Q: The target is Immunity protein 8 of a Deinococcus polymorphic toxin system: MIAELKLISLADHSSFESFVPEYPLDFGVDLRLYIGEVGGDASDSFSLTVCSPDWLRRECASQGFVWRWDLLIVEEFNRVEIVQVLQRMVSRCVGETWDIVVAQLARRMQWEFDTYA

The starting nanobody, numbered sequentially along its chain, is: DVQLVESGGGLVQPGGSLRLSCAASGFTSSLEAMGWFRQAPGKEREFIGSIRLDNGNVFYAVSEKGRFTISRDNSKNTLYLQMNSLRPEDTAVYYCAASRTENGRYRSYWGQGTLVTVSS

Folding the sequences together gives this model.
């Protein structure tokens, strides 16, 4: 099976298409990715943060460190380019079973059923 | 917190059927999905499928297509796994799971499991 990105929303379930950051060069946004098999209608939910280097710098300064695997770092907010990057990455996840596909996805995002497997 | 309790496991002959139940209790109103997993002796935990609680859409792992059916009771916080045409390789501990978002991140909850043995 091959993974397909079915839908993107914000972490609060609102539309990603209506999201506009105050500063395109300095932003962070928590996304929900609904990912399932190509040709199917159903999906599991995954999450990651898309952010700029300046946002990440502030997070690091505030917390003392950033220790995460679920980040997509982009220079500037561009919805079309973010979607294209996410679609390309997801479509490269392939395997005989969903667990094999999820293992690839889980390297870059959080699966909703992840228990630190 | 959410607690999940599986039931309905037991000994069944090859070709038989079982229906597993998972009762969710506690603070369940914000759960986003529930699912079934299994772990056979000496193997890694395997995803069976999940259901979205907002729309009822069911996602199945490809390997279990056609023999297993996930459903829920709309009037209760109960998830079901109907297993048909059981085979000895279906012998495993079956786990119920649930997920929701807490503080911007997923939190998952797991039951203690129910044993299914498929044997003559």
């Amino acid at each position: 099976m091959i993974a397909e990105l079915k839908l993107i929303s914000l972490a609060d379930h609102s539309s990603f298409e209506s999201f506009v950051p105050e500063y395109p060069l300095d932003f962070g946004v928590d996304l929900r990715l609904y990912i399932g098999e190509v040709g199917g209608d159903a999906s599991d939910s995954f999450s990651l943060t898309v952010c700029s280097p300046d946002w990440l710098r502030r997070e690091c300064a505030s917390q003392g460190f950033v220790w995460r695997w679920d980040l997509l770092i982009v220079e500037e907010f561009n919805r079309v380019e973010i979607v294209q990057v996410l679609q390309r990455m997801v479509s490269r996840c392939v395997g005989e079973t969903w667990d094999i596909v999820v293992a690839q996805l889980a390297r870059r995002m959080q699966w909703e059923f992840d228990t630190y497997a | 917190d959410v607690q999940l309790v599986e039931s309905g496991g037991g000994l069944v002959q090859p070709g038989g059927s079982l229906r597993l139940s998972c009762a969710a209790s506690g603070f369940t109103s914000s759960l986003e999905a529930m699912g079934w997993f299994r772990q056979a002796p000496g193997k890694e935990r395997e995803f069976i499928g999940s259901i979205r609680l907002d729309n009822g859409n069911v996602f199945y792992a490809v390997s279990e297509k056609g023999r297993f059916t996930i459903s829920r009771d709309n009037s209760k916080n109960t998830l079901y796994l109907q297993m048909n045409s059981l085979r000895p390789e279906d012998t495993a501990v079956y786990y119920c799971a649930a997920s929701r978002t807490e503080n911007g991140r997923y939190r998952s909850y797991w039951g203690q499991g129910t044993l299914v043995t498929v044997s003559s």

A: Every structure and binding effect described here comes from computation, not experiment.

Q: Round 1 makes the binder swaps F59K, S99G and S108T. Is that a downgrade from the start?

A: Yes, a predicted downgrade, with no reliable pose. The parent's Phe59 rests against target residues including Ala42 and Trp98, and its Ser99 hydrogen-bonds to target Glu112. Losing the ring or the hydroxyl could matter, but the swaps cannot be separated.

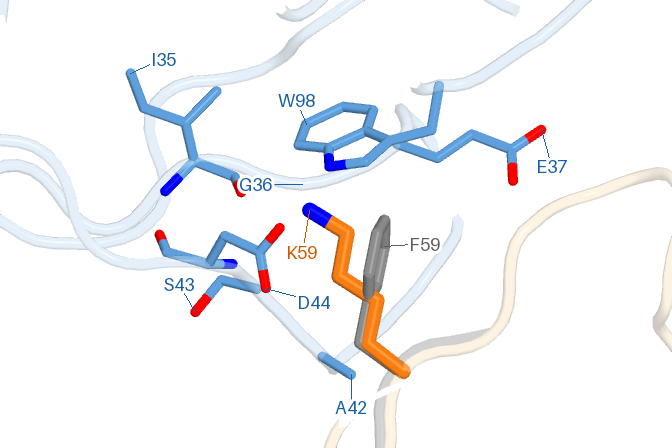
F59K laid onto the parent's pose near target Ala42, Asp44 and Trp98, with the old side chain gray, the new one orange and target residues blue. Dashes in these pictures mark polar contacts in a single prediction; the text goes by what most predictions agree on, which may be fewer bonds.

Q: What affinity change is expected from G104N in round 2?

A: A decrease. Binder Gly104, in CDR3, has no steady target contact, and the variant cannot be placed with confidence, so the contacts leave this unexplained.

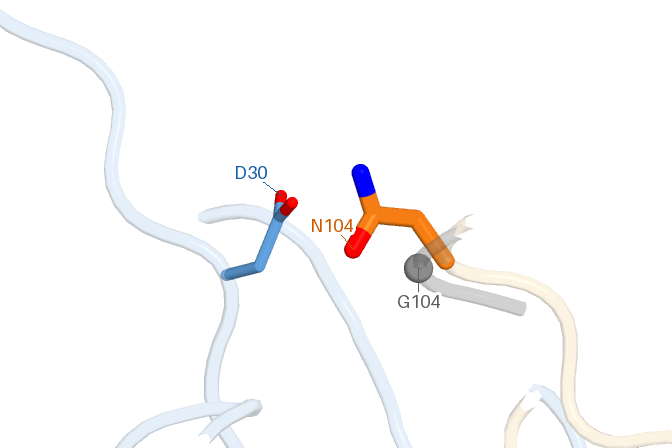
G104N laid onto the parent's pose, beside target Asp30.

Q: Does round 3, S50A with S108D, enhance affinity?

A: No, predicted affinity is greatly diminished, and the pose is uncertain. Alanine removes the CDR2 hydroxyl that bonds to target Asp44, while aspartate puts negative charge near target Glu112 and Asp114. Either could be costly.

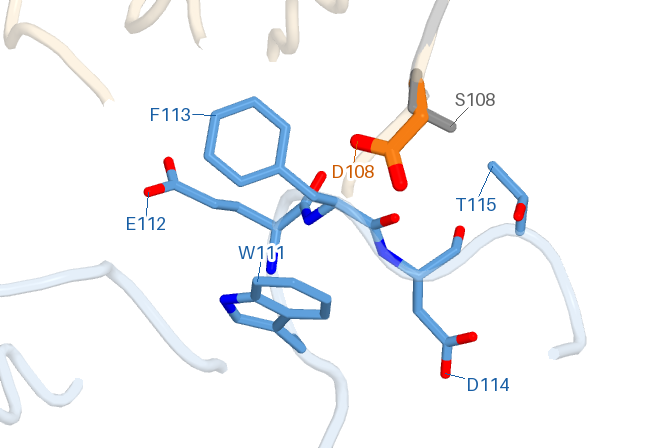
S108D laid onto the parent's pose, near target Glu112, Phe113 and Asp114.

Q: Assess whether S50L, in round 4, damages binding.

A: It does; predicted binding suffers badly, and no dependable pose emerges. Binder Ser50 bonds to target Asp44 and lies against target Phe113. Leucine cannot make that bond and is probably too bulky for the space.

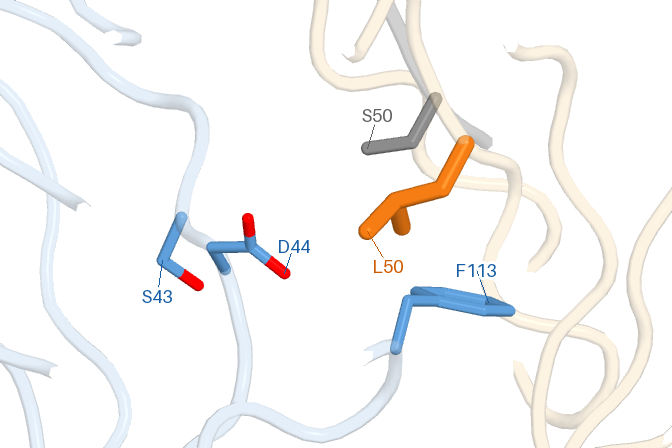
S50L with target Ser43, Asp44 and Phe113.

Q: Does A98Q in round 5 make a better or a worse binder?

A: A worse one, as modelled. Binder Ala98, in CDR3, only grazes target Phe113. The longer glutamine might disturb the base of the loop, though there is no trustworthy pose to check.

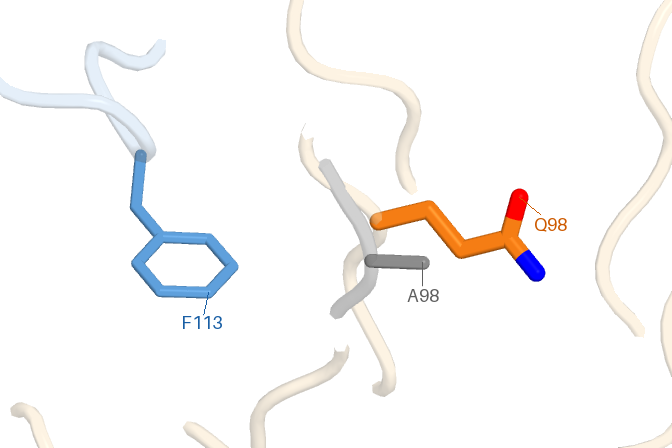
A98Q beside target Phe113.

Q: Round 6 combines N57F, N103G and S108P. Should it count as a downgrade?

A: No, it is a predicted upgrade and becomes the parent. Neither binder asparagine has a steady contact beforehand. Now Phe57 in CDR2 meets target Ala42, while in CDR3 Gly103 brushes target Asp30 and Pro108 sits against target Phe113. The added nonpolar contact may outweigh losses elsewhere, including binder Ser50's bond to target Asp44, but no single swap can take the credit.

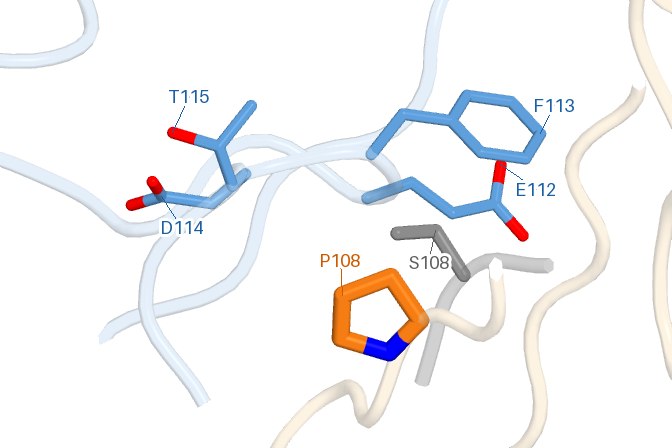
S108P with target Glu112, Phe113, Asp114 and Thr115.

Q: What is the expected affinity change for S50I plus T101D in round 7?

A: A large decrease, without a credible pose. Isoleucine may crowd target Phe113, which binder Ser50 touches. Binder Thr101 hydrogen-bonds to target Arg32, and although aspartate could in principle pair with arginine, its own effect is hidden here.

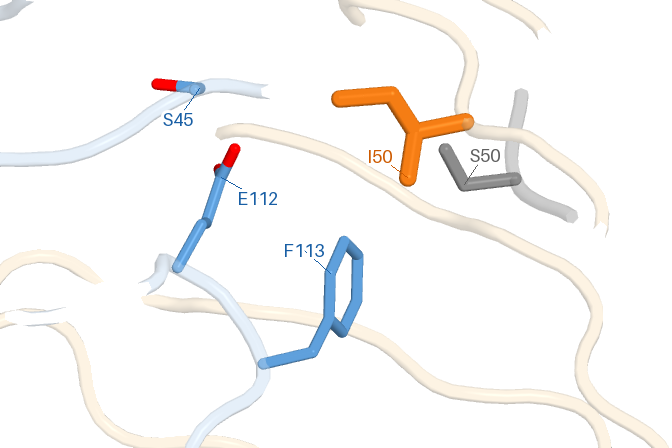
S50I near target Ser45, Glu112 and Phe113.

Q: Do E32N, S99V and Y106F in round 8 enhance affinity over the parent?

A: No, computed affinity falls sharply, and the binder's placement is unclear. Each swap removes a polar link: binder Glu32's salt bridge from CDR1 to target Arg32, binder Ser99's bond to target Glu112, and binder Tyr106's hydroxyl bonds to target Arg32 and Ser45. Which loss matters is unresolved.

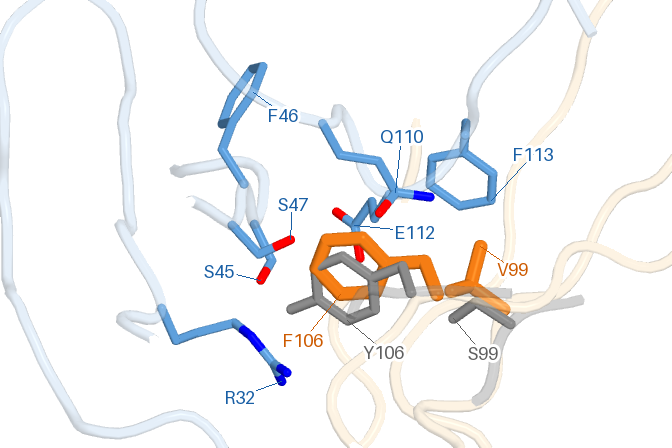
Y106F and S99V with target Arg32, Ser45, Phe46 and Glu112.

Q: Assess whether round 9, with F59M, S99R and Y106F, damages binding.

A: It does; modelled binding suffers heavily, with no convincing pose. Binder Ser99 fits against target Glu112 and Phe113, where arginine may be too large despite its complementary charge. The binder also gives up Phe59's ring and Tyr106's hydroxyl, so the cause stays open.

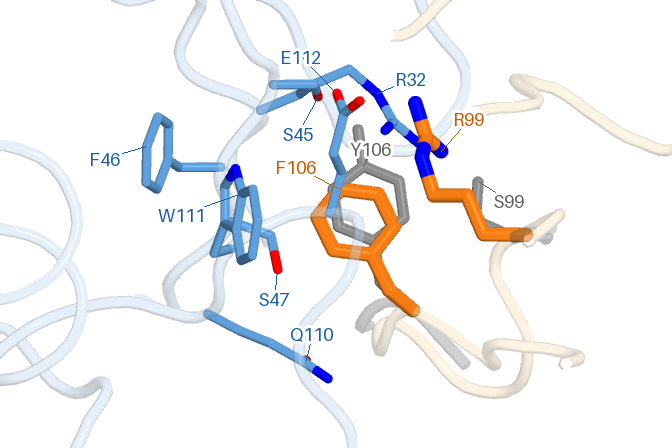
Y106F and S99R with target Arg32, Ser45, Trp111 and Glu112.

Q: Is the binder better or worse with R52Y and S99G in round 10?

A: Far worse by prediction, and its pose is undetermined. In the parent, Arg52 of CDR2 forms a salt bridge with target Glu112, which also accepts binder Ser99's hydrogen bond. Removing both plausibly leaves that carboxylate short of partners.

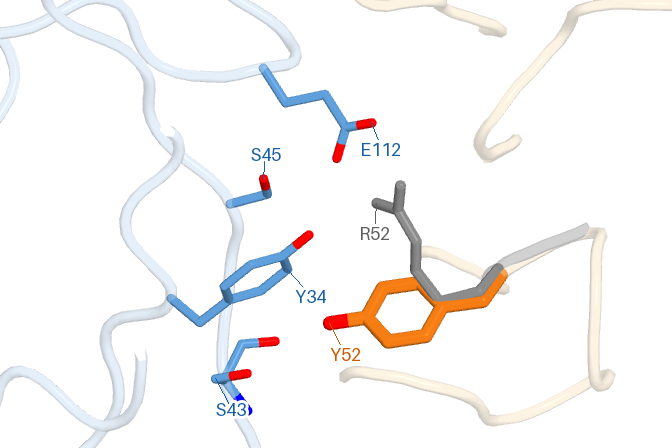
R52Y laid onto the parent's pose, near target Tyr34 and Glu112.

Q: Is T101S, in round 11, a downgrade from the parent?

A: No, a predicted upgrade, and it is kept. Serine preserves the hydrogen bond to target Arg32 while shedding a methyl group. Binder Glu32 also no longer sits close to the like charge of target Glu112, so a small rearrangement may relieve repulsion.

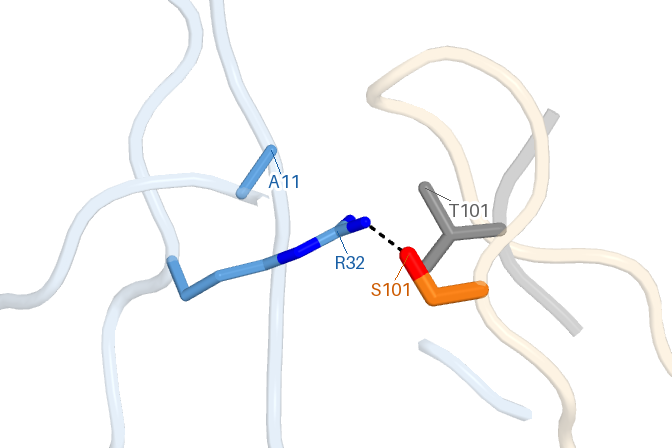
T101S with target Ala11 and Arg32.

Q: How is affinity expected to change with S50Q, A97V and G104T in round 12?

A: It drops steeply, leaving no reliable pose. The parent's Ser50, again bonded to target Asp44, and its Ala97 both touch target Phe113, so larger side chains may crowd that ring. Threonine could also disturb binder Gly104's backbone bond to target Arg32.

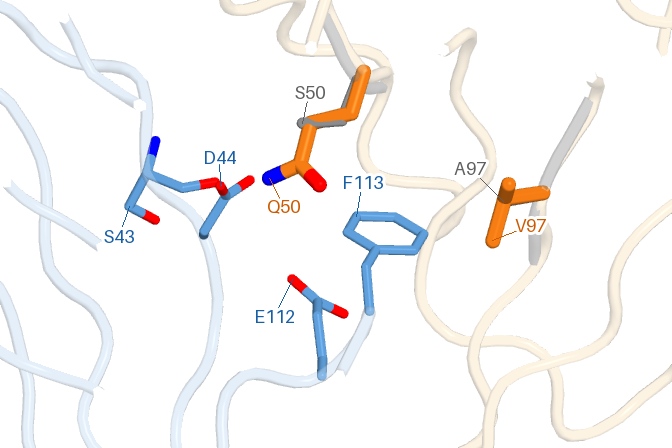
S50Q and A97V laid onto the parent's pose, near target Asp44 and Phe113.

Q: Does round 13, G104N with Y106F, show enhanced affinity?

A: Yes, predicted affinity is enhanced, and both swaps carry forward. Binder Asn104 lies against target Asp30, and binder Gly103 now makes the backbone bond to target Arg32. Binder Phe106 loses the hydrogen bond to target Ser45 but keeps the ring contacts and the backbone bond to target Gln110, suggesting the hydroxyl is dispensable here. Since G104N alone hurts the starting design, its effect seems to depend on the surrounding loop, or Y106F outweighs it.

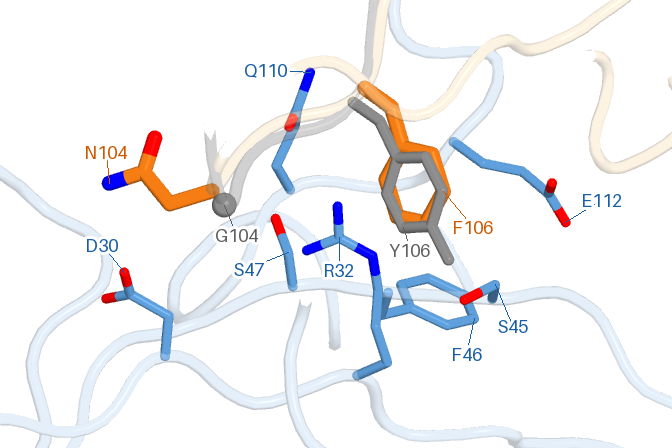
Y106F and G104N with target Asp30, Arg32, Ser45 and Gln110.

Q: Assess whether G103N and P108S, in round 14, damage binding.

A: They don't; predicted binding improves, giving a new parent. Both restore starting residues. Binder Ser108 keeps the contact with target Phe113 and bonds to the backbone of target Asp114, which proline's side chain cannot do. Binder Asn103 has no steady contact, but neighboring Asn104 gains a hydrogen bond to target Asp30 and touches target Ala11. Either swap could be responsible.

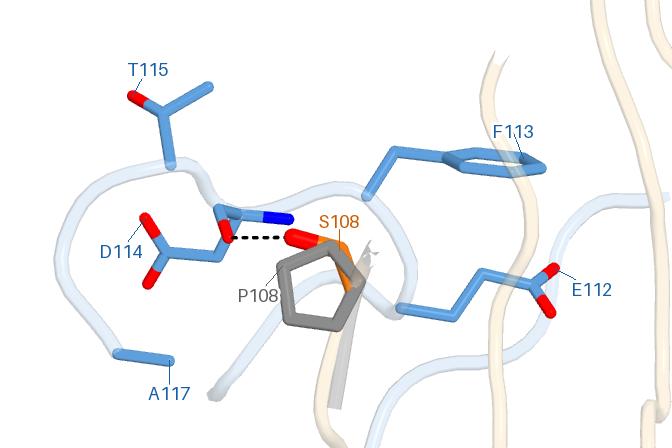
P108S with target Phe113, Asp114 and Thr115.

Q: Does N104L in round 15 make the binder better or worse?

A: Much worse, as computed. Binder Asn104 bonds to target Asp30 and, through the backbone, to target Arg32. Leucine is similar in size but nonpolar, and it holds no steady contact. The pose shifts, and binder Arg52, Phe59 and Ser108 lose packing too, suggesting the amide helps anchor the loop.

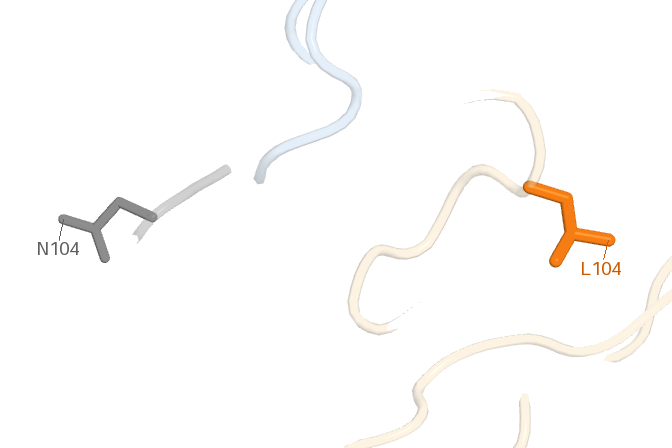
N104L with the parent laid onto the variant's pose, and no target residue near enough to draw.

Q: Should round 16, with A33S, R105K and S108P, be considered a downgrade?

A: Yes, a large predicted downgrade, despite new contacts. Binder Ser33 bonds to target Glu112, and binder Lys105 keeps the salt bridge to target Asp70 while reaching target Asp30 and Thr49. However, binder Arg52 loses its salt bridge to target Glu112, binder Asn104 loses its backbone bond to target Arg32, and proline forfeits the bond to target Asp114. The lost links may be worth more than the new ones.

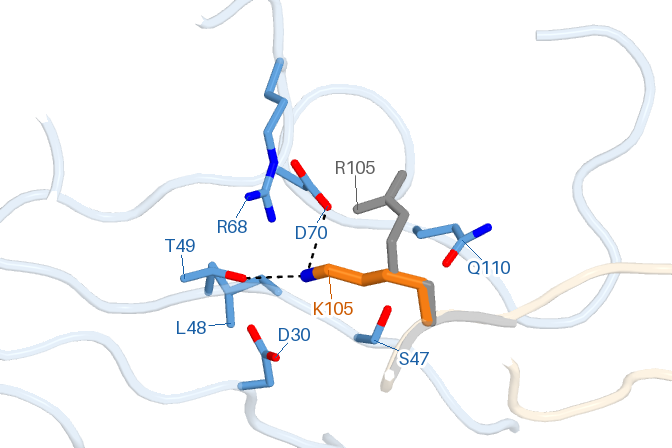
R105K with target Asp30, Thr49, Arg68 and Asp70.

Q: Which design is best overall?

A: The one from round 14, which differs from the start by N57F, T101S, G104N and Y106F. It is predicted to bind far better than the start, with a confidently modelled interface.

Its sequence is: DVQLVESGGGLVQPGGSLRLSCAASGFTSSLEAMGWFRQAPGKEREFIGSIRLDNGFVFYAVSEKGRFTISRDNSKNTLYLQMNSLRPEDTAVYYCAASRSENNRFRSYWGQGTLVTVSS

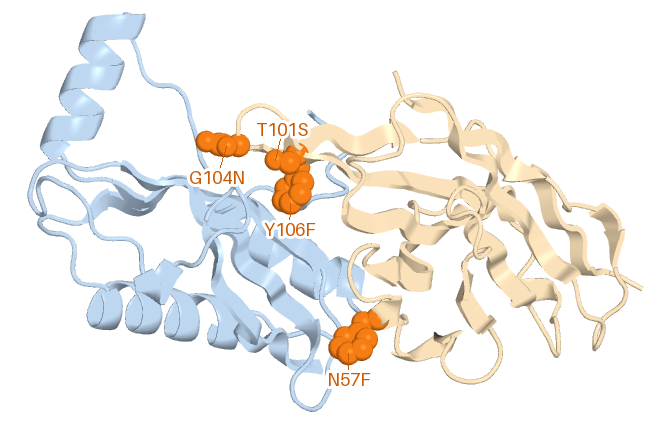
The whole final complex, with the target pale blue, the binder pale orange and side chains that differ from the start as orange spheres.

Q: What does this target want from a binder?

A: The predictions favor aromatic packing surrounded by well-placed polar groups. Binder Phe37, Phe47, Phe59 and Trp110 together cover target Trp98, Trp111 and Phe113. Binder Phe57 rests on target Asp41, and binder Phe106 lies along target Ser45 to Ser47.

Near target Phe113, they favor small binder residues: Ser50, Ala97, Ala98 and Ser99. The target's acids appear to want partners, with Glu112 met by binder Arg52 and Ser99, Asp44 by binder Ser50, and Asp70 by binder Arg105. In the final CDR3, Ser101 bonds to target Arg32, Asn104 to target Asp30 and Ser108 to the backbone of target Asp114, though the last two seem to depend on their neighbors.

Single swaps argue against leucine at binder positions 50 and 104 and glutamine at 98. Combined swaps suggest, less directly, avoiding changes that crowd target Phe113, remove binder Phe59's ring or strip target Glu112 of its partners.